The target was a thioredoxin-like fold domain-containing protein from Candidatus Niyogibacteria.

Target sequence: MNPENKKITYFYGNGCPFCEAIAPAVEKPASEGVEFEKLEVWEGTKHEKTYNETNQARMDSLKRHYDANCSGYMIVPSFYDAKQDRLICNPGSYENLKEWVFSVLNL

Starting binder sequence: GSNYEGMTQDEKIAQLIKDASEEIPDLADPKVAERSVQLFKENGFVAAVEYAASQAKSPSDRRLFRRLVKQFLVENGMLQPSYLN

A model of the two together, with the target as the first chain:
């Protein structure tokens, strides 16, 4: 499958409480025909993190979007749609995430 | 981290603003935290913290608040420490 085909990039880190809260919502959009490319940017605990250099570089490459859309906060969880070139940081809830996903996918 | 253990996301947002109000008195009105939590529910994290930042009356206090948000994010595993610089 072509990796640019209608996937939403999802950046997260192990031990991130806000990421844990939104995890069920990330699975629901997949069942509705939306696919997430899940990129773990770190593992371990918040005190002893092991960073994923490749996934971190992907997140760093989007700094301009974090500056424009997230007041400069380079945070997880965050979601990026390459087709529309749009990013949202921590939408907080399934409903907010769903609305954003539908808007970037024109559903 | 452990300072926020057991809190809901809403409670963490409220606690961030309460802690910030010790350095930024403009944020001490309980309605600021209440409104920020409501915005978190309606629009997500960035909306919540940008509203709270807007309640700080001076540009220097707004910059201070955003720095405190970055510290909060690191403590909650949402931001890598390298982004504090």

All structures and effects on binding described here were predicted by a model, not measured.

The first candidate, E42W/Y83R, scored level with the starting design. In the binder's C-terminal loop, Tyr83 had hydrogen-bonded to the target's Gln56 and Asp60 and rested against Met74. Arg83 traded these contacts for a salt bridge with Asp60, perhaps an even exchange. Trp42, on the binder's second helix, only grazed the target's Asn96, as Glu42 had. Neither mutation was kept.

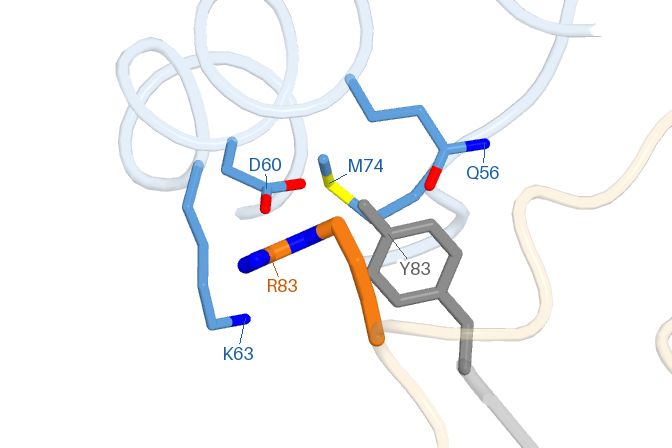
Y83R near the target's Gln56, Asp60 and Met74, with the old side chain in gray, the new one in orange and target residues in blue. These views use one predicted model apiece and draw its polar contacts as dashes; the text follows the consensus of the predictions, so the two can differ.

N43F/V46L underperformed the starting design in silico. On the binder's third helix, Val46 had touched the target's Cys70, and the longer leucine reached Cys89 as well. Phe43 stayed at the fringe of the interface. Elsewhere, contacts shifted both ways, with the binder's Gln80 losing its hydrogen bond to the target's Gln56. An added hydrophobic contact did not guarantee a better design.

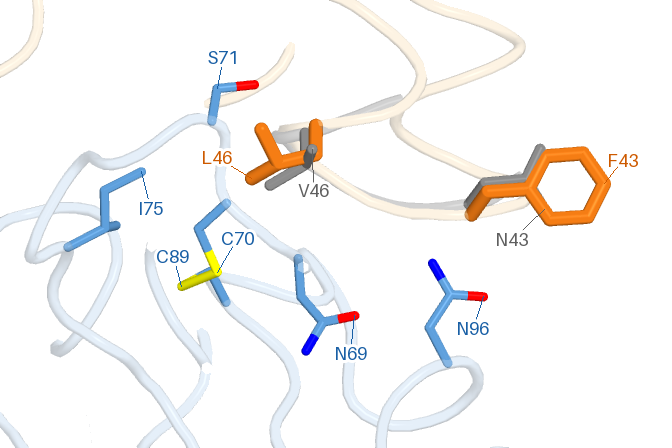
V46L and N43F, with the target's Cys70, Cys89 and Asn96.

F45W/Q80D was predicted to bind more weakly than the starting design. Trp45 preserved the phenylalanine's contacts with the target's Ile75 and Asn90, including a backbone hydrogen bond to the latter. In the binder's terminal loop, Gln80 had reached the target's Trp42, Tyr51 and Gln56, whereas the shorter aspartate engaged only Tyr51. Lost reach and a negative charge near the target's Glu53 were plausible causes, although the bulkier tryptophan may have contributed.

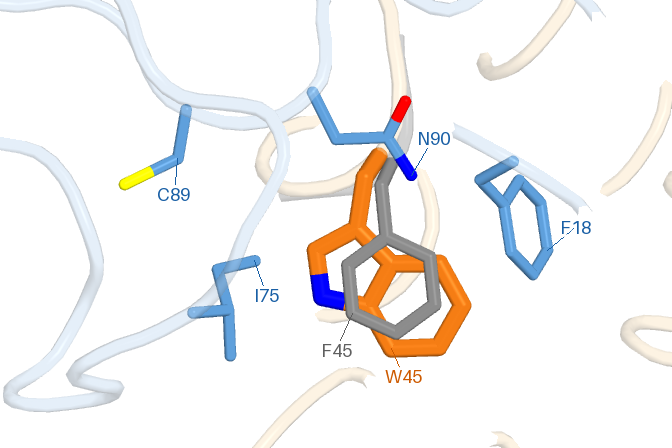
F45W beside the target's Phe18, Ile75 and Asn90.

With R66K/L73M, both on the binder's fourth helix, predicted binding was essentially unchanged. Met73 lay against the target's Tyr73 and Ile75 just as leucine had, and Lys66, like arginine, only brushed that tyrosine. These conservative swaps seemed to preserve the local chemistry, and they were not retained.

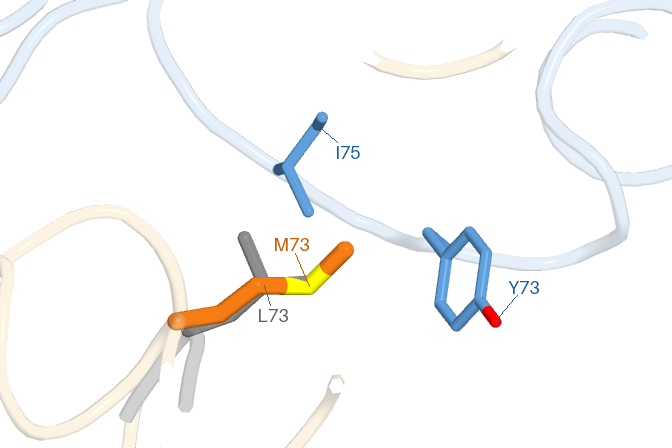
L73M with the target's Tyr73 and Ile75.

E42L/E50Q scored on a par with the starting design. On the binder's third helix, Gln50 kept the hydrogen bond that glutamate had made to the target's Ser71, though with less packing, suggesting that this bond did not need a negative charge. Leu42 remained peripheral, and the starting design stayed in place.

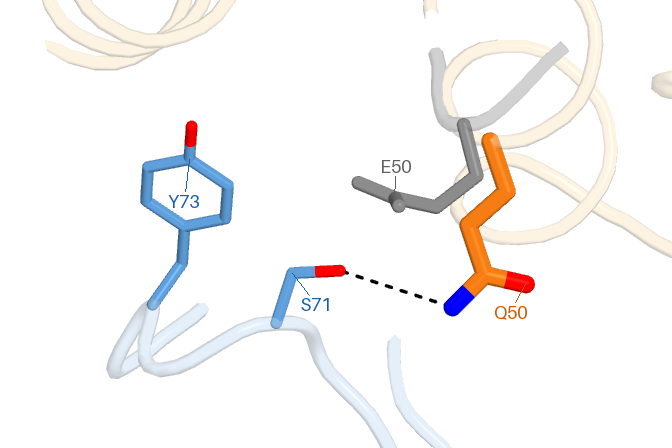
E50Q near the target's Ser71 and Tyr73.

L73I/V74L was about as likely to bind as the starting design, by the model. The binder's Ile73 covered the same target pair as leucine, Tyr73 and Ile75, while neither valine nor leucine at binder position 74 made lasting contact. Position 73 appeared to accept several similarly sized hydrophobic side chains.

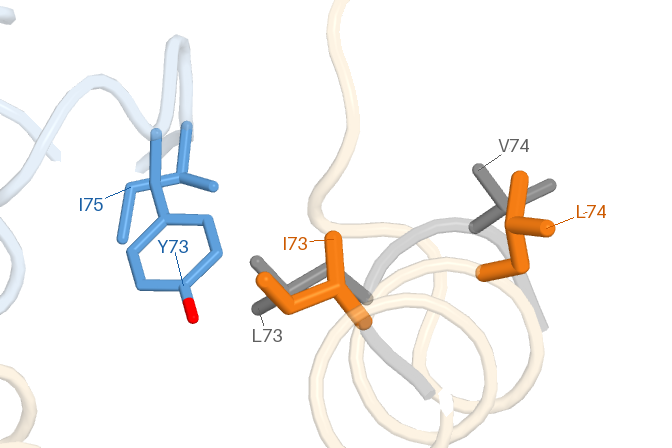
L73I and V74L alongside the target's Tyr73 and Ile75.

V46T/L79F scored below the starting design. Threonine resembles valine in shape but is more polar, and it lost the firm contact with the target's Cys70. In the binder's terminal loop, Leu79 had nestled against the target's Met74 and Ile75, which the rigid phenylalanine only skimmed. The binder's Tyr83 also lost both hydrogen bonds. Either mutation could have been responsible, since each loosened a hydrophobic contact.

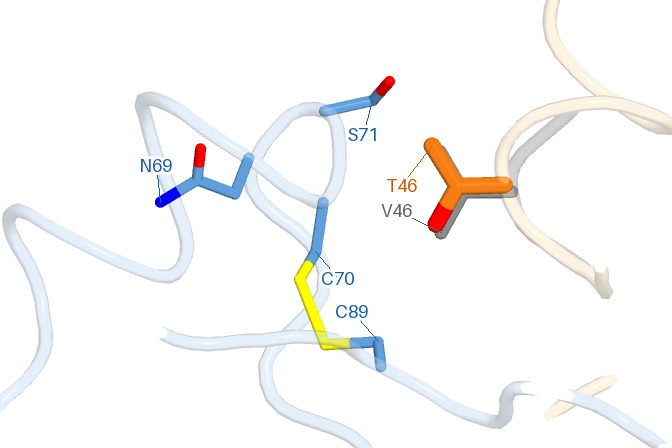
V46T among the target's Asn69, Cys70, Ser71 and Cys89.

E50R/L73I left predicted binding about where it had been. The binder's Arg50 still hydrogen-bonded to the target's Ser71 and added a bond to the backbone of Ala68, while Ile73 again matched leucine's contacts. Even charge reversal was tolerated at position 50, perhaps because its partner was an uncharged hydroxyl. The pair was not adopted.

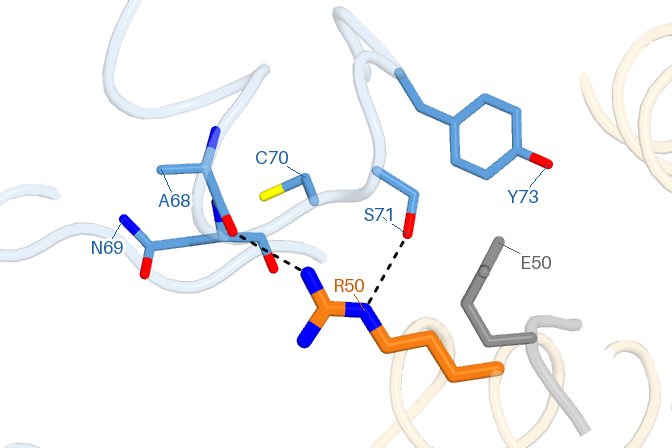
E50R with the target's Ala68, Ser71 and Tyr73.

E42H/G44I scored far below the starting design, and the model could not place the binder reliably. Gly44 had occupied the turn before the binder's third helix, close to the target's Asn90, Pro91 and Gly92. A branched side chain might have crowded that approach or strained the turn. Position 42 had already tolerated large residues, which made G44I the likelier cause, though it was not tested alone.

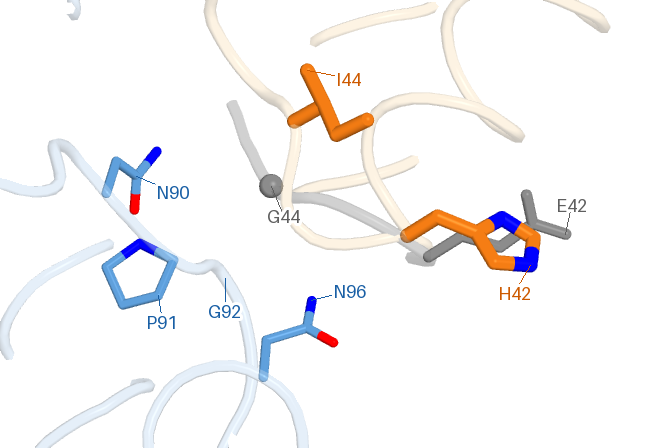
G44I and E42H near the target's Asn90, Pro91, Gly92 and Asn96.

F40D/Q80S was much less likely to bind, by the model, and yielded no trustworthy arrangement of the complex. Phe40, on the binder's second helix, had pressed against the target's Phe18 and Gly92, a nonpolar surface poorly suited to aspartate. Serine was probably also too short to reproduce Gln80's contacts, so both mutations may have mattered.

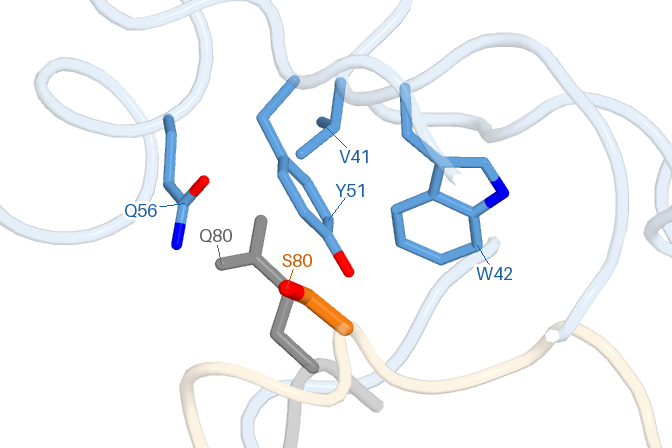
Q80S with the target's Trp42, Tyr51 and Gln56.

E42A/L79K underperformed the starting design in silico. The binder's Lys79 gave up leucine's contact with the target's Ile75 and hardly met Met74, while neighboring Gln80 came away from the target's Trp42 and Tyr51. Ala42 remained marginal. A charged side chain on this hydrophobic patch may have unsettled the loop.

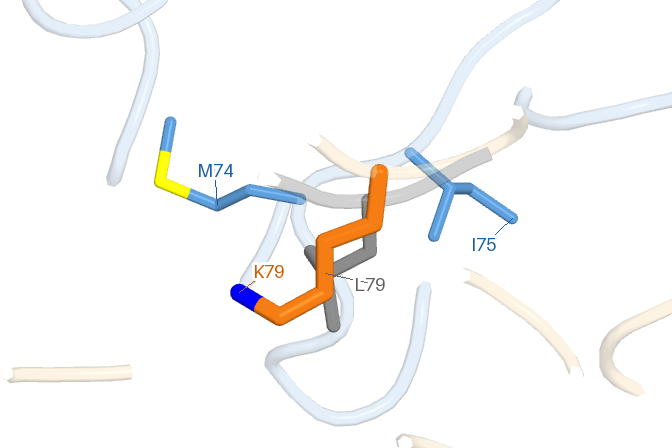
L79K next to the target's Met74 and Ile75.

F45L/M78L was predicted to bind far more weakly than the starting design, with no dependable binding geometry. The binder's Met78 had touched the target's Phe18 and formed a backbone hydrogen bond with Val76, while Phe45 had made one with Asn90. Leucine is hydrophobic too, but its branched shape may have fitted poorly at either site, disturbing these backbone pairings.

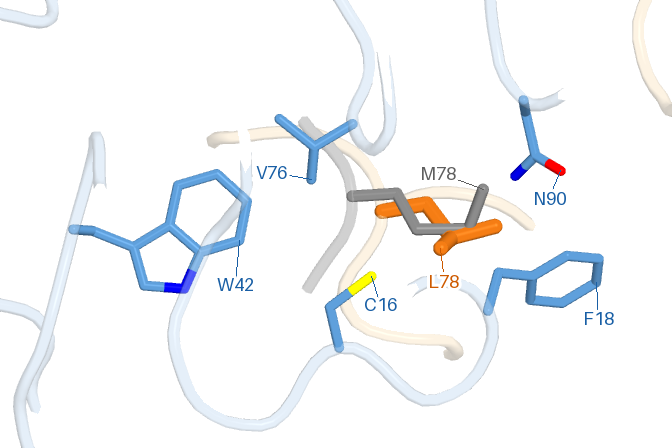
M78L among the target's Cys16, Phe18, Val76 and Asn90.

F40I/E42G fell far below the starting design in silico, and the binder's placement became uncertain. Isoleucine kept position 40 nonpolar but removed the flat ring that had met the target's Phe18 and Gly92. Glycine could also have destabilized the binder's second helix, so shape and helix stability were both possible explanations.

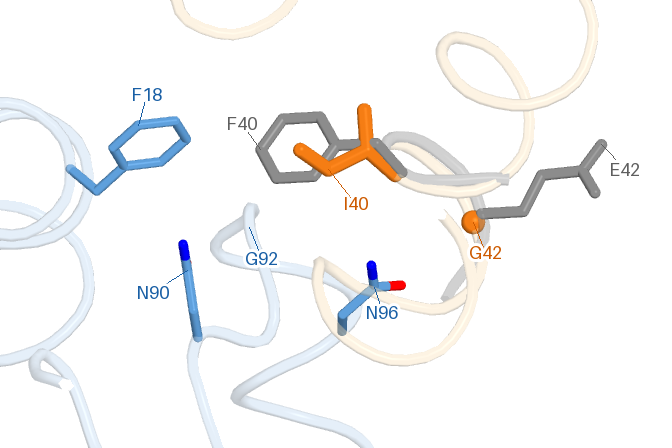
F40I and E42G, with the variant laid onto the earlier design's pose, near the target's Phe18, Gly92 and Asn96.

G1H/P81A scored much the same as the starting design. The binder's first residue stayed clear of the interface in either form. Ala81 sat more closely against the target's Tyr51 than proline had, but several contacts lapsed elsewhere, possibly offsetting that gain. These mutations were also left behind.

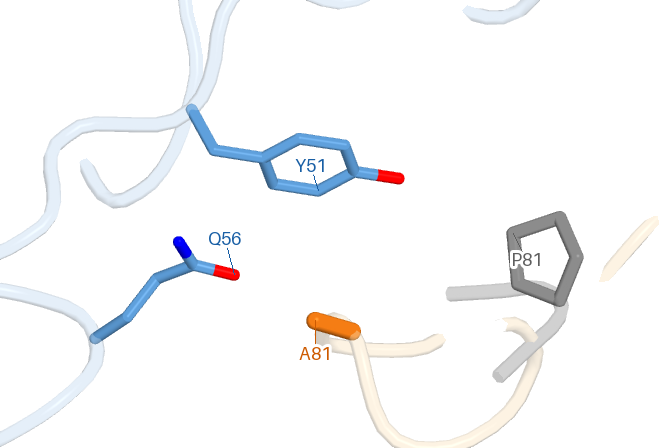
P81A, with the old binder laid onto the new pose, near the target's Tyr51 and Gln56.

F40W/V69A greatly underperformed the starting design, leaving the model without a convincing complex. Tryptophan may have been too large for the space beside the target's Phe18, while alanine trimmed a fourth-helix side chain that had contacted the target's Tyr73. Every replacement of the binder's Phe40 had now accompanied a large drop, although always with a second mutation.

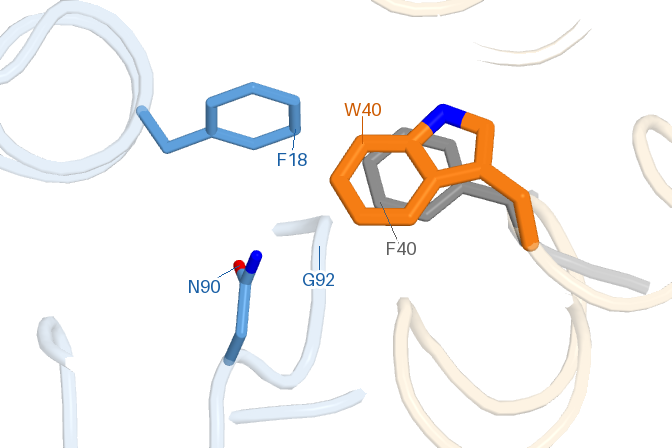
F40W beside the target's Phe18, Asn90 and Gly92.

Q9N/F45M was predicted to bind far more tightly than the starting design and became the best design so far. On the binder's first helix, Gln9 had touched the target's Phe18 and Ala21. The shorter asparagine kept Phe18 and gained a hydrogen bond to the backbone of Pro17. Met45 retained the backbone bond to the target's Asn90 but exchanged contact with Ile75 for Phe18, which the binder's Asn76 now also reached. Unbranched, flexible methionine may have settled where leucine and tryptophan could not, but its share of the gain could not be separated from that of Asn9.

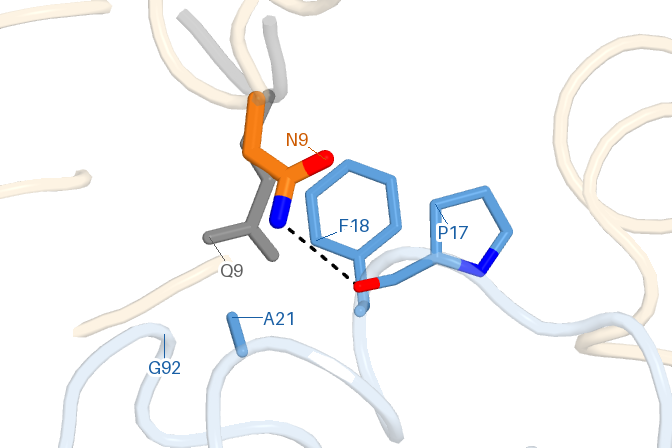
Q9N with the target's Pro17, Phe18 and Ala21.

V46I/Q80R, added to that design, outperformed it in silico and was carried forward. The binder's Arg80 gave up glutamine's contact with the target's Trp42 and hydrogen bond to Gln56, but lay along Tyr51 and Gln56 and formed a salt bridge with Glu53. A long, positive side chain plausibly suited this site better than aspartate or serine. Ile46 touched the target's Cys70 and Cys89. Leucine had done so too in a lower-scoring candidate, so that extra contact alone did not explain the gain.

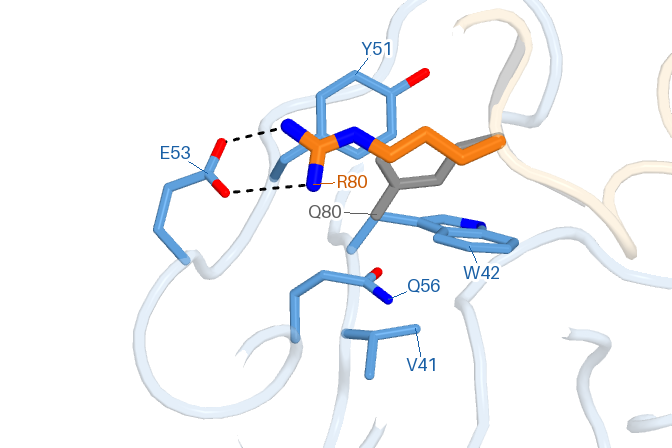
Q80R among the target's Trp42, Tyr51, Glu53 and Gln56.

K12R/L79M scored above the best design so far and replaced it. On the binder's first helix, Lys12 had touched only the target's Phe18, whereas arginine spread across Pro17 as well, perhaps helped by its broad, flat tip. Met79 held on to the target's Ile75, unlike phenylalanine or lysine, but lost Met74. With other contacts also dropping away, the interface offered only a partial explanation.

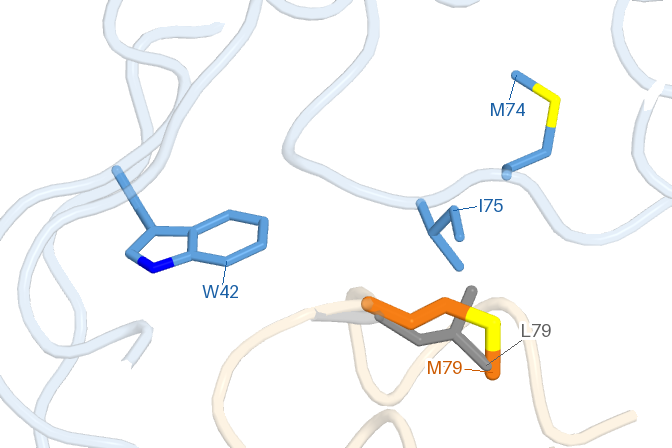
L79M near the target's Trp42, Met74 and Ile75.

K41R/E42Q made no appreciable difference to predicted binding and was not kept. The binder's residue 41 hydrogen-bonded to the target's Asn96 through its own backbone, which arginine could do as well as lysine. Gln42 remained at the edge of the interface.

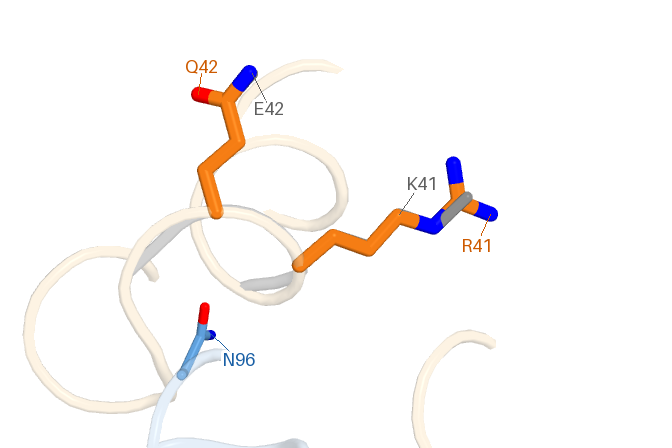
K41R and E42Q beside the target's Asn96.

The best design overall carried Q9N/K12R/F45M/V46I/L79M/Q80R. It had a confidently modelled interface and was predicted to bind far more tightly than the starting design.

Final binder sequence: GSNYEGMTNDERIAQLIKDASEEIPDLADPKVAERSVQLFKENGMIAAVEYAASQAKSPSDRRLFRRLVKQFLVENGMMRPSYLN

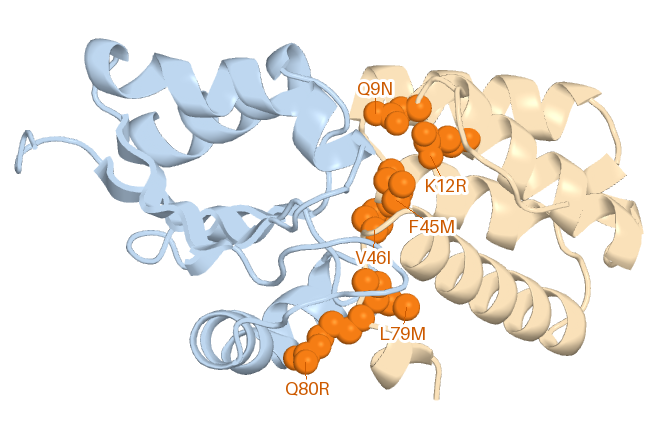
The final complex, with the target in pale blue, the binder in pale orange and side chains that differ from the start as orange spheres.

The predictions favored a binder that enclosed the target's Phe18, using Asn9, Arg12, Ile13, Phe40, Met45, Phe72 and Met78. The best combination had a short hydrogen-bonding side chain at 9, arginine at 12, phenylalanine at 40 and flexible methionines at 45 and 78. Backbone hydrogen bonds from binder residues 41, 45 and 78 secured the target's Asn96, Asn90 and Val76, respectively.

Around this center, the model preferred nonpolar side chains of moderate size: isoleucine at binder position 46 against the target's Cys70 and Cys89, and methionine at 79 against Ile75. Position 73 accepted leucine, isoleucine or methionine and, with Val69 and Lys70, covered the target's Tyr73. The target's acidic Glu53 was best met by arginine at 80, while binder positions 50 and 83 tolerated different polar side chains.

The predictions argued against replacing the binder's Phe40 or Gly44, and against leucine or tryptophan at 45, threonine or leucine at 46, leucine at 78, phenylalanine or lysine at 79, and short side chains at 80. Because mutations always came in pairs, these preferences remained inferences, and the choices best supported by the predictions were the pairs that scored well together.